Mutating a minibinder against a Pseudonocardiaceae cupin

The target is a cupin domain-containing protein from Pseudonocardiaceae, possibly a single domain of it.

Target sequence: MPGTRPGRHHPPVGFAVMRKLISAPLVQQAESRGLLKLEGGITWERLTPCDVPGVDFLKITYDVGGASCADGLRQTHNGHEFGYLLSGRLCVTVGFDTTEIGPGDSIYFDSSTPHRLYNPGNEPAVGIWMVHAPFAE

Starting binder: MKRRRRIRIEIEETEGRAPITVIAPGSEVEPSFLSLFILRQLLISLNANPTEETLERIYRAVKRILEEGEGSATIEDDDVEVTIEFIRRKV

Here is the predicted structure of the unmutated complex.
């Protein structure tokens, strides 16, 4: 669909991208940030104030028993994930390795390795995550 | 034989408000910050596991329809069928 249709006044794609880069706020206020609540007891907040290709900077909250995917399943996708836990506990399975992380711990894994995370504790698990998954060139 | 997951994505615009993306069953995402990774996690939460190629096609279609403010698409693979529609809501 061309971007010249009436009823919606879109700037050209190039202009829109440049405008976001130029006008992106230095500070994203927490109260202005949208939330995404996923099935499985996870809430995401995108901390990137503008679209940065291939990068997600996230605050992720795992409710008690919350999980990144259904029990018995594993995720696999392109990219690299870095996490830092602020509070609570997370059980992390990457490949055949399972470990538990707590506040102050950091983690890295290649997302192409099957993985699953869940909150085995009795309080929310809150962490900061950076995901780098560029589109193929 | 397993049936493909059918997922509906509605990009809704209400007068005086920014468009939102609604992924059944009822998740809402600010469309300017939807990323490929976030889209993947939404689909996984709905028990869908599209190929990376299919995921990229879905993402590009969502972004295109959002930017154009109109249109629809159907994208599928062996695991999932995703329909995407722009919907303008009246005040």
């Amino acid at each position: 669909m061309p971007g010249t249709r009436p009823g919606r006044h879109h700037p050209p794609v190039g202009f829109a991208v440049m405008r976001k880069l130029i006008s992106a706020p230095l500070v994203q206020q927490a109260e202005s940030r949208g939330l995404l609540k996923l099935e499985g007891g996870i809430t995401w907040e995108r901390l990137t104030p503008c679209d940065v290709p291939g990068v997600d900077f996230l605050k992720i909250t795992y409710d008690v028993g919350g999980a990144s995917c259904a029990d018995g399943l594993r995720q696999t996708h392109n990219g690299h994930e870095f996490g830092y836990l602020l509070s609570g506990r997370l059980c992390v399975t990457v490949g055949f390795d399972t470990t538990e992380i707590g506040p102050g711990d950091s983690i890295y894994f290649d997302s192409s390795t099957p993985h699953r995370l869940y909150n085995p504790g009795n309080e929310p698990a809150v962490g900061i995550w950076m995901v780098h998954a560029p589109f193929a060139e | 034989m397993k049936r493909r997951r059918r997922i509906r994505i509605e990009i809704e615009e209400t007068e005086g408000r920014a468009p939102i993306t609604v992924i059944a069953p009822g998740s809402e995402v600010e469309p300017s910050f939807l990323s490929l990774f976030i889209l993947r996690q939404l689909l996984i939460s709905l028990n869908a596991n599209p190929t990376e190629e299919t995921l990229e096609r879905i993402y590009r279609a969502v972004k295109r329809i959002l930017e154009e403010g109109e249109g629809s698409a159907t994208i599928e693979d062996d695991d999932v069928e995703v329909t995407i529609e722009f919907i303008r809501r009246k005040v």

All structures and effects on binding described here are estimates from computational prediction, and none has been measured.

The first mutant carries S32T in a binder loop. Against the starting design, which is the initial template, it is predicted to bind about equally well. Threonine keeps the hydroxyl and adds a methyl, but neither version finds a reliable position on the target. The template stays.

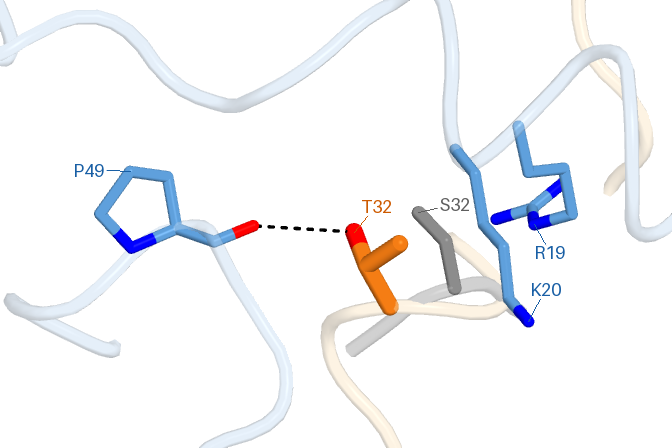
S32T with target R19, K20 and P49, showing the old side chain in gray, the new in orange and target residues in blue. Only one of the repeated predictions is pictured each time, with dashes for its possible hydrogen bonds; the text goes by what most predictions agree on, which may be fewer bonds.

It would seem that S27E, in the binder's third strand, and E68M, in its second helix, together leave predicted affinity where it was. The pair adds a negative charge at one site and removes one at another, but the binder's placement remains uncertain. Neither is kept.

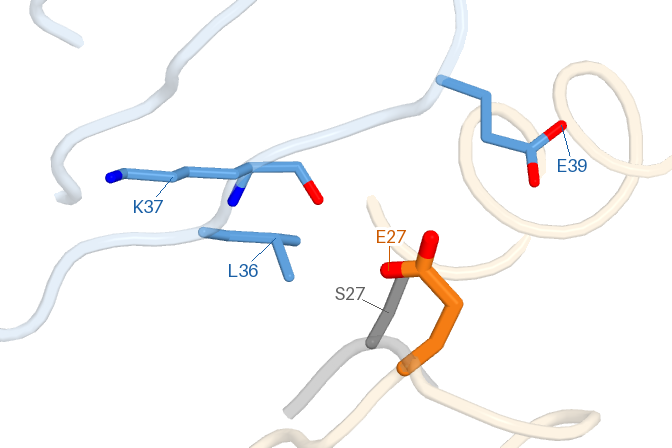
S27E with target L36, K37 and E39.

In the S27V mutant, modelled recognition of the target is essentially unchanged. Valine generally suits a strand, yet no dependable interface emerges, and the serine stays.

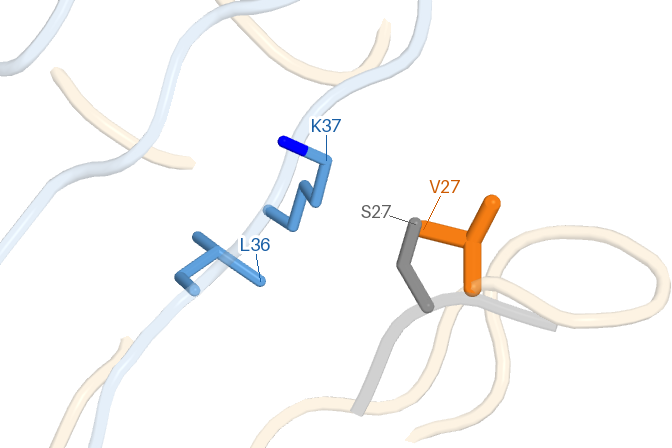
S27V with target L36 and K37.

E28K is predicted to make the binder neither better nor poorer than the template. Reversing this charge in the third strand leaves the docking unresolved, and the mutation is set aside.

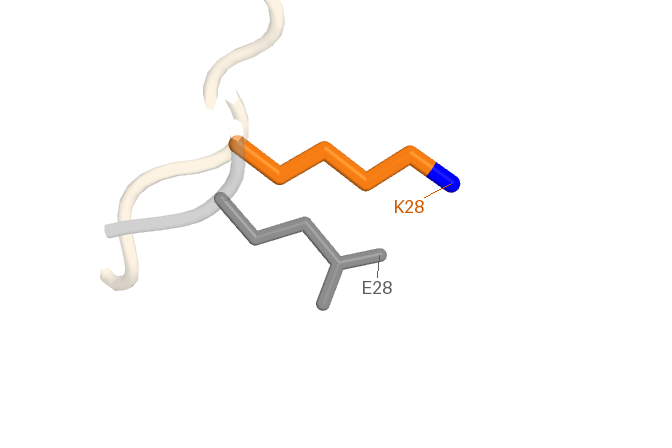
E28K, with no target residue close enough to be drawn.

I44M, in the binder's first helix, appears to leave computed affinity about the same. The flexible methionine does lie against target Q75 and H77, whereas the isoleucine had no dependable placement. This contact with a target loop brings no clear advantage, so the template stands.

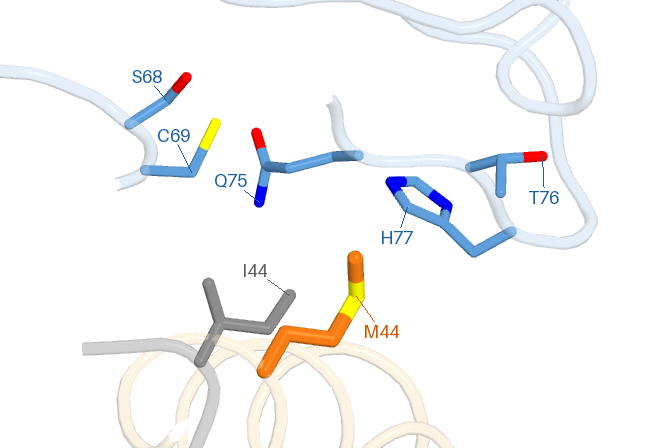
I44M with target S68, C69, Q75, T76 and H77.

With S27K and I38Y, predicted recognition is poorer. The mutant puts a positive charge on the third strand and a bulky aromatic on the first helix. Neither it nor the template docks convincingly, so contacts cannot explain the decline, and both mutations are dropped.

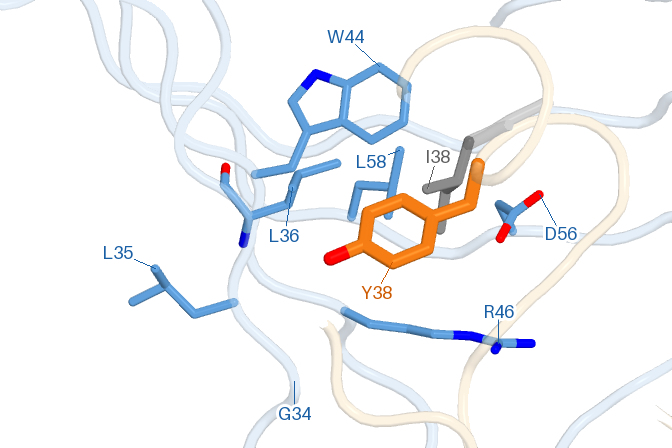
I38Y with target residues including L36, W44, R46 and L58.

Against the template, P19A, Q41L and E68Q are predicted to give a poorer binder. They remove a loop proline, a polar amide on the first helix and a charge on the second. Without a settled complex the cost cannot be traced to any one, and none is retained.

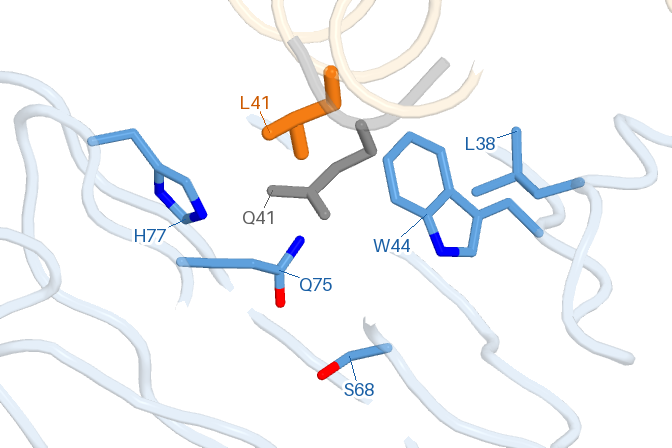
Q41L with target L38, W44, S68, Q75 and H77.

E28R and S45K seem to leave predicted affinity where it was. Added positive charge on the third strand and first helix does not fix the binder in place, and the template is unchanged.

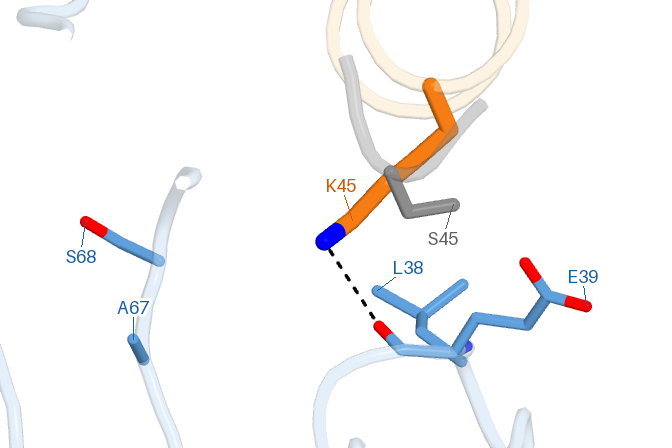
S45K with target L38, E39, A67 and S68.

In the mutant combining S35G, R40L and E70Q, modelled recognition is poorer. One binder loop gains a flexible glycine, while the first helix and another loop each lose a charge. The binding geometry is too uncertain to supply a reason, and all are discarded.

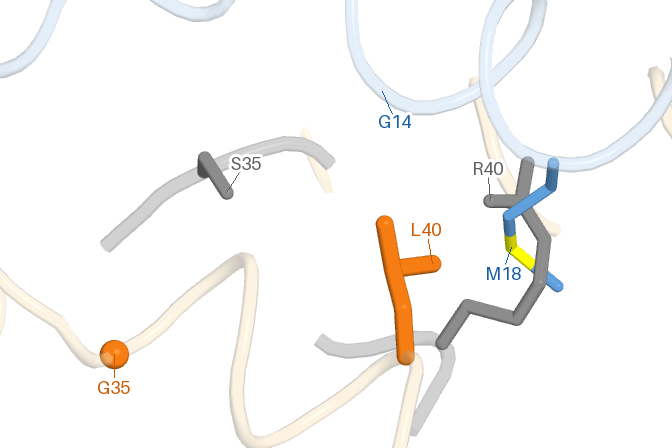
R40L and S35G with target G14 and M18, the old binder laid onto the new pose.

S27R with I44F is predicted to make a better binder. Where the template had no defined interface, binder R27 now forms a salt bridge with target E39, and binder F44 rests against target C69 and Q75. Arginine complements the acid, and a rigid ring may offer the target's loops a broader surface than isoleucine or methionine does. Neither mutation is tested alone, so they share the credit, and this mutant becomes the template.

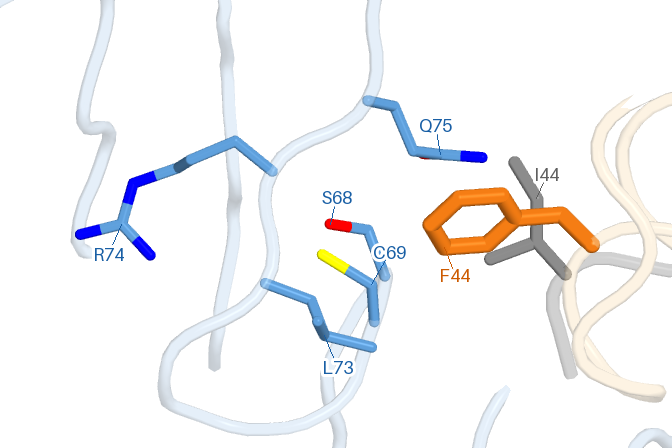
I44F with target S68, C69, L73, R74 and Q75.

It would seem that F33P, I38P and R40K leave predicted affinity far lower. In the template, F33 reaches from a binder loop to target L36, W44, E45 and R46, while on the first helix I38 meets target W44 and R40 meets target H77. The mutant no longer docks reliably. Losing the aromatic ring and putting proline into a helix are both plausible causes, though the mutations are not separated here. The template is retained.

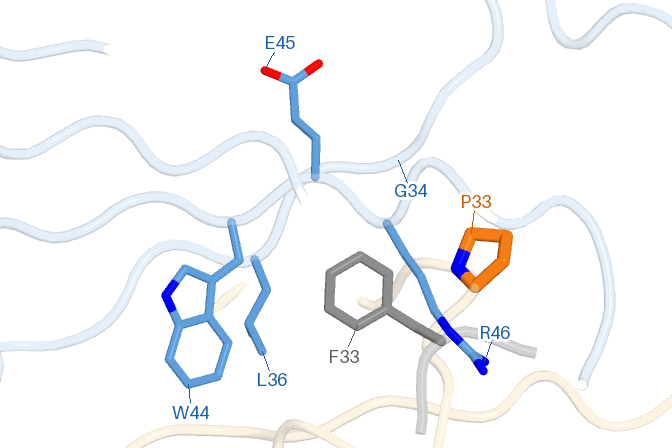
F33P with target G34, L36, W44, E45 and R46, the mutant laid onto the earlier design's pose.

In the mutant carrying P31A, S32T and L66R, predicted recognition is far better. Binder P31, in the third strand, had no lasting contact, but A31 touches target L36. Binder S32 made a backbone hydrogen bond to target R46; T32 instead pairs backbone to backbone with target L35 and makes a further hydrogen bond to that residue's backbone. Position 66, on the second helix, has no persistent partner before or after. Nearby, binder F33 trades target L36 and E45 for L58, binder F37 gains target W44 and binder S45 gains target L38, while binder L36 loses target F135.

Removing the proline may free the backbone to lie along the target's strand. S32T alone made no difference in the starting design, so any benefit from it probably depends on its surroundings. All three mutations pass into the new template.

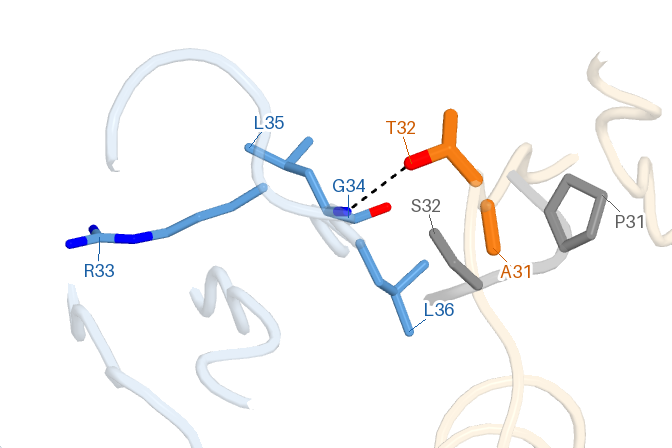
S32T and P31A with target R33, G34, L35 and L36, the old binder laid onto the new pose.

Against this template, R17A is predicted to leave binding about the same. The arginine, in a binder loop, lies near the like charge of target R46, and alanine has no regular contact. Any repulsion relieved is presumably small, and R17 stays.

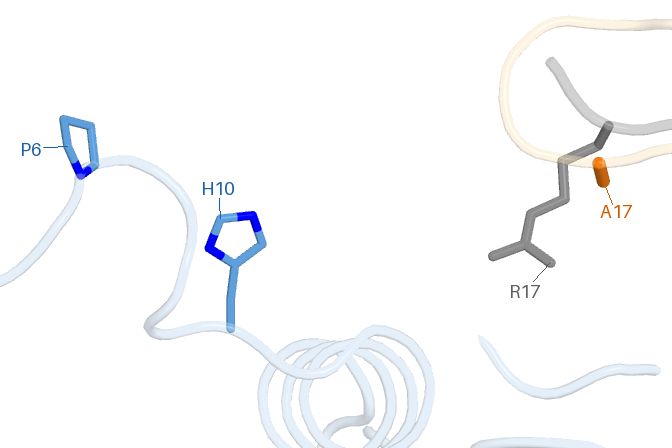
R17A with target P6 and H10.

F37S and E52A appear to leave computed affinity much lower. Binder F37, on the first helix, sits among target W44, L58, H77 and V131; serine exchanges these contacts for a hydrogen bond to target D56. On the second helix, E52A gives up contact with target N78. Binder R40 gains a hydrogen bond to target H77, and binder S45 loses target L38. The likeliest reading is that new hydrogen bonds cannot repay the loss of a ring from a largely hydrophobic site, although E52A may contribute. Both are rejected.

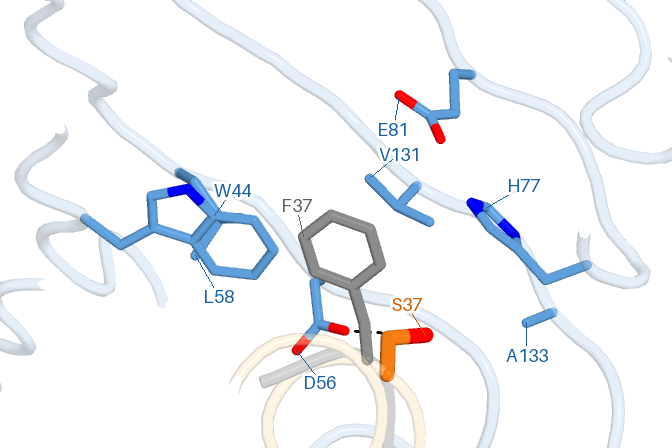
F37S with target residues including W44, D56, L58, H77 and V131.

In the L42Q mutant, modelled recognition is far better. This residue of the binder's first helix lies against target L36 both as leucine and as glutamine, so the contacts do not explain the gain. One possibility is that the position is partly exposed, letting glutamine touch the leucine with its methylene groups while its amide stays in water. This mutant becomes the template.

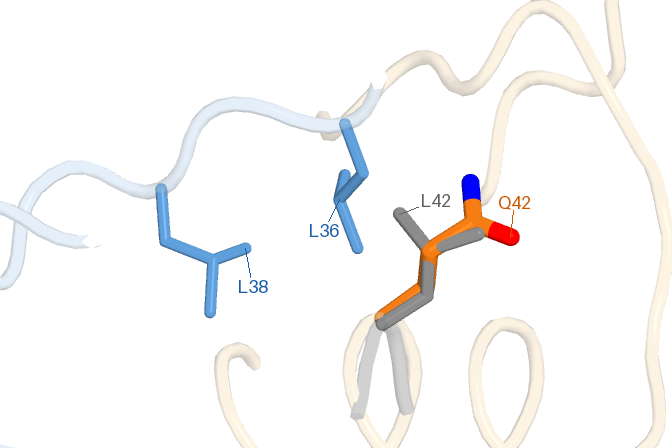
L42Q with target L36 and L38.

Together, L36I, R40W and E56G are predicted to give a far poorer binder. Binder L36 had no lasting partner, whereas I36 reaches target F135 and E137, and W40 meets target H77 as the arginine did. On the second helix, E56 lay against target F135, but glycine only grazes target A136. The binder shifts, separating its S45, E52 and Y59 from target L38, N78 and F135, respectively. Glycine may weaken the helix, or tryptophan's bulk may displace the binder. None of the mutations is kept.

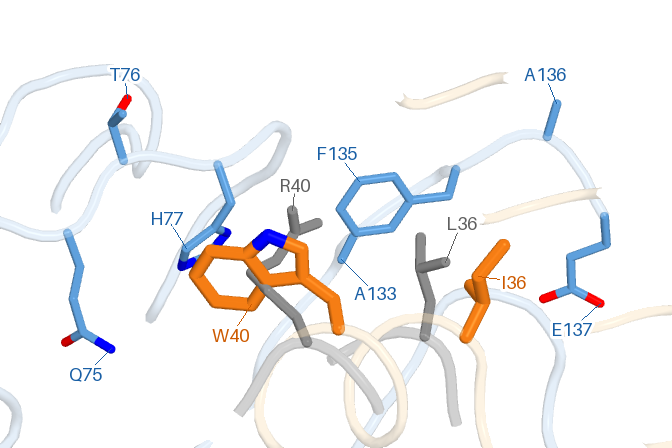
R40W and L36I with target residues including Q75, H77, F135 and E137.

It would seem that F33P on its own leaves predicted affinity far lower. Binder F33 lies against target G34, L35, R46 and L58; proline instead touches target D51 and makes a backbone hydrogen bond to target R46. The binder moves, bringing its F37 and I38 against target D56, while A31 loses target L36 and T32 loses its hydrogen bonds to target L35. The phenyl ring thus appears to help hold the neighbouring backbone against the target's strand, and it stays.

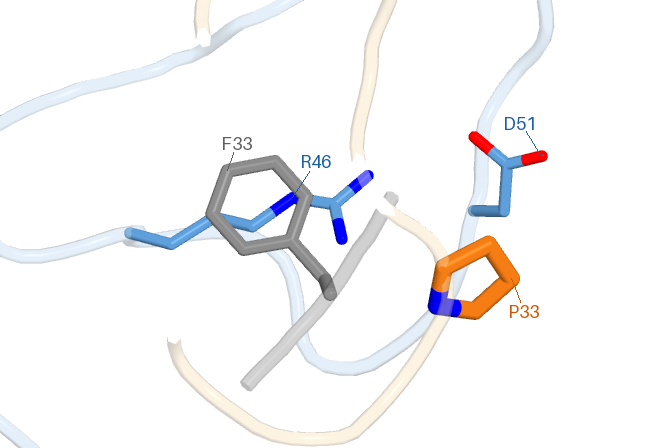
F33P with target R46 and D51, the old binder laid onto the new pose.

In the F33L mutant, computed recognition is far poorer. Leucine keeps the hydrophobic character, yet the binder no longer settles into a dependable position. The site formed by target G34, L35, R46 and L58 probably needs the size and flat face of the ring, a shape that also lies well against arginine. The template keeps F33.

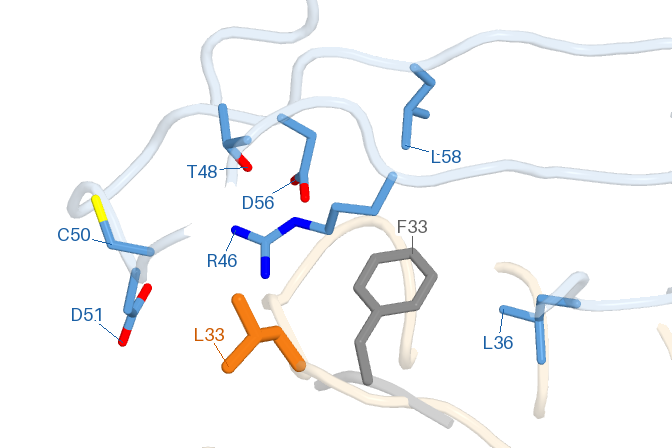
F33L with target residues including L36, R46, D51 and L58.

Against the template, F33I, L36I and F37W are predicted to make a far poorer binder. Binder I33 keeps target G34, L35 and R46 but loses L58, and binder W37 keeps target W44, L58 and V131 but loses H77. Binder position 36 has no regular partner in either form. Binder I38 also parts from target W44, a loss that a new salt bridge from binder R66 to target D51 evidently does not offset. Losing F33 fits the other results at that position, so tryptophan at 37 cannot be judged separately. The template stands.

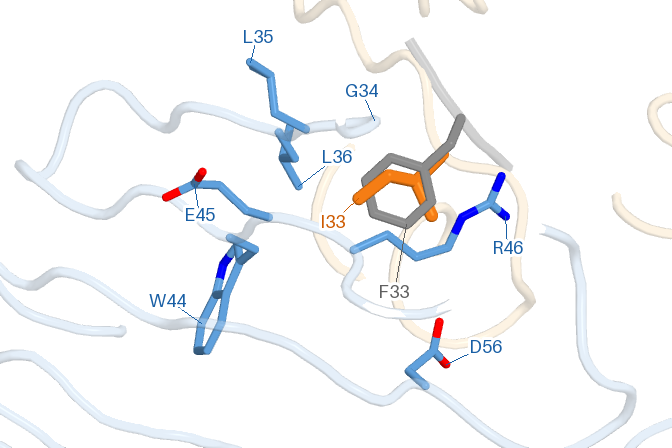
F33I with target residues including G34, L35, W44 and R46.

The best design overall is the template established by L42Q, carrying S27R, P31A, S32T, L42Q, I44F and L66R. It is predicted to bind far better than the starting design, with a confidently modelled interface.

Final binder: MKRRRRIRIEIEETEGRAPITVIAPGREVEATFLSLFILRQQLFSLNANPTEETLERIYRAVKRIREEGEGSATIEDDDVEVTIEFIRRKV

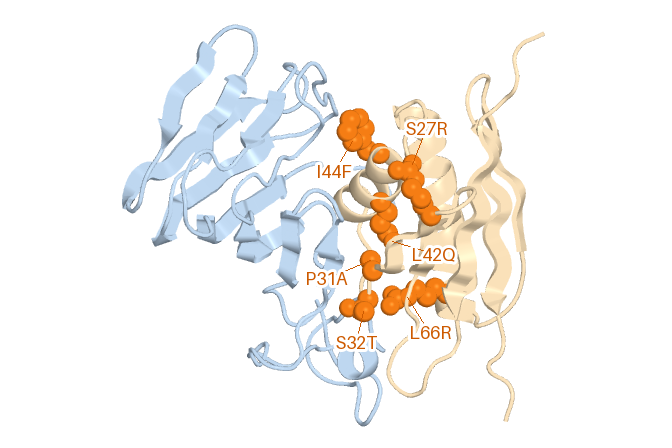
The final complex, with the target pale blue, the binder pale orange and side chains that differ from the start as orange spheres.

For this target, the predictions favor phenylalanines at binder positions 33 and 37. F33, the best-supported requirement, covers target G34, L35, R46 and L58, while F37 sits among target W44, L58, H77 and V131. Beside them, the favored arrangement has a small alanine at 31 against target L36, and threonine at 32 hydrogen-bonded to the backbone of target L35. Binder S35 adds a hydrogen bond to target D56.

On the binder's first helix, the predictions favor polar glutamine over leucine at 42. The best design also places hydrophobic I38 against target L36 and W44, R40 against target H77, and aromatic F44 against target C69 and Q75, with binder Q41 touching target W44 and hydrogen-bonding to target Q75. On the second helix, E52 meets target N78, and the long side chains of E56, Y59 and R60 gather around target F135. These positions rest on contacts or combined mutations more than on isolated tests, and the salt bridge from binder R27 is not among the final contacts.

The predictions argue against proline or aliphatic replacements for binder F33 and, less directly, against shrinking F37 or putting proline or glycine into the contacting helices. Hydrogen bonds or salt bridges gained at the expense of the aromatic contacts are not expected to make up for them.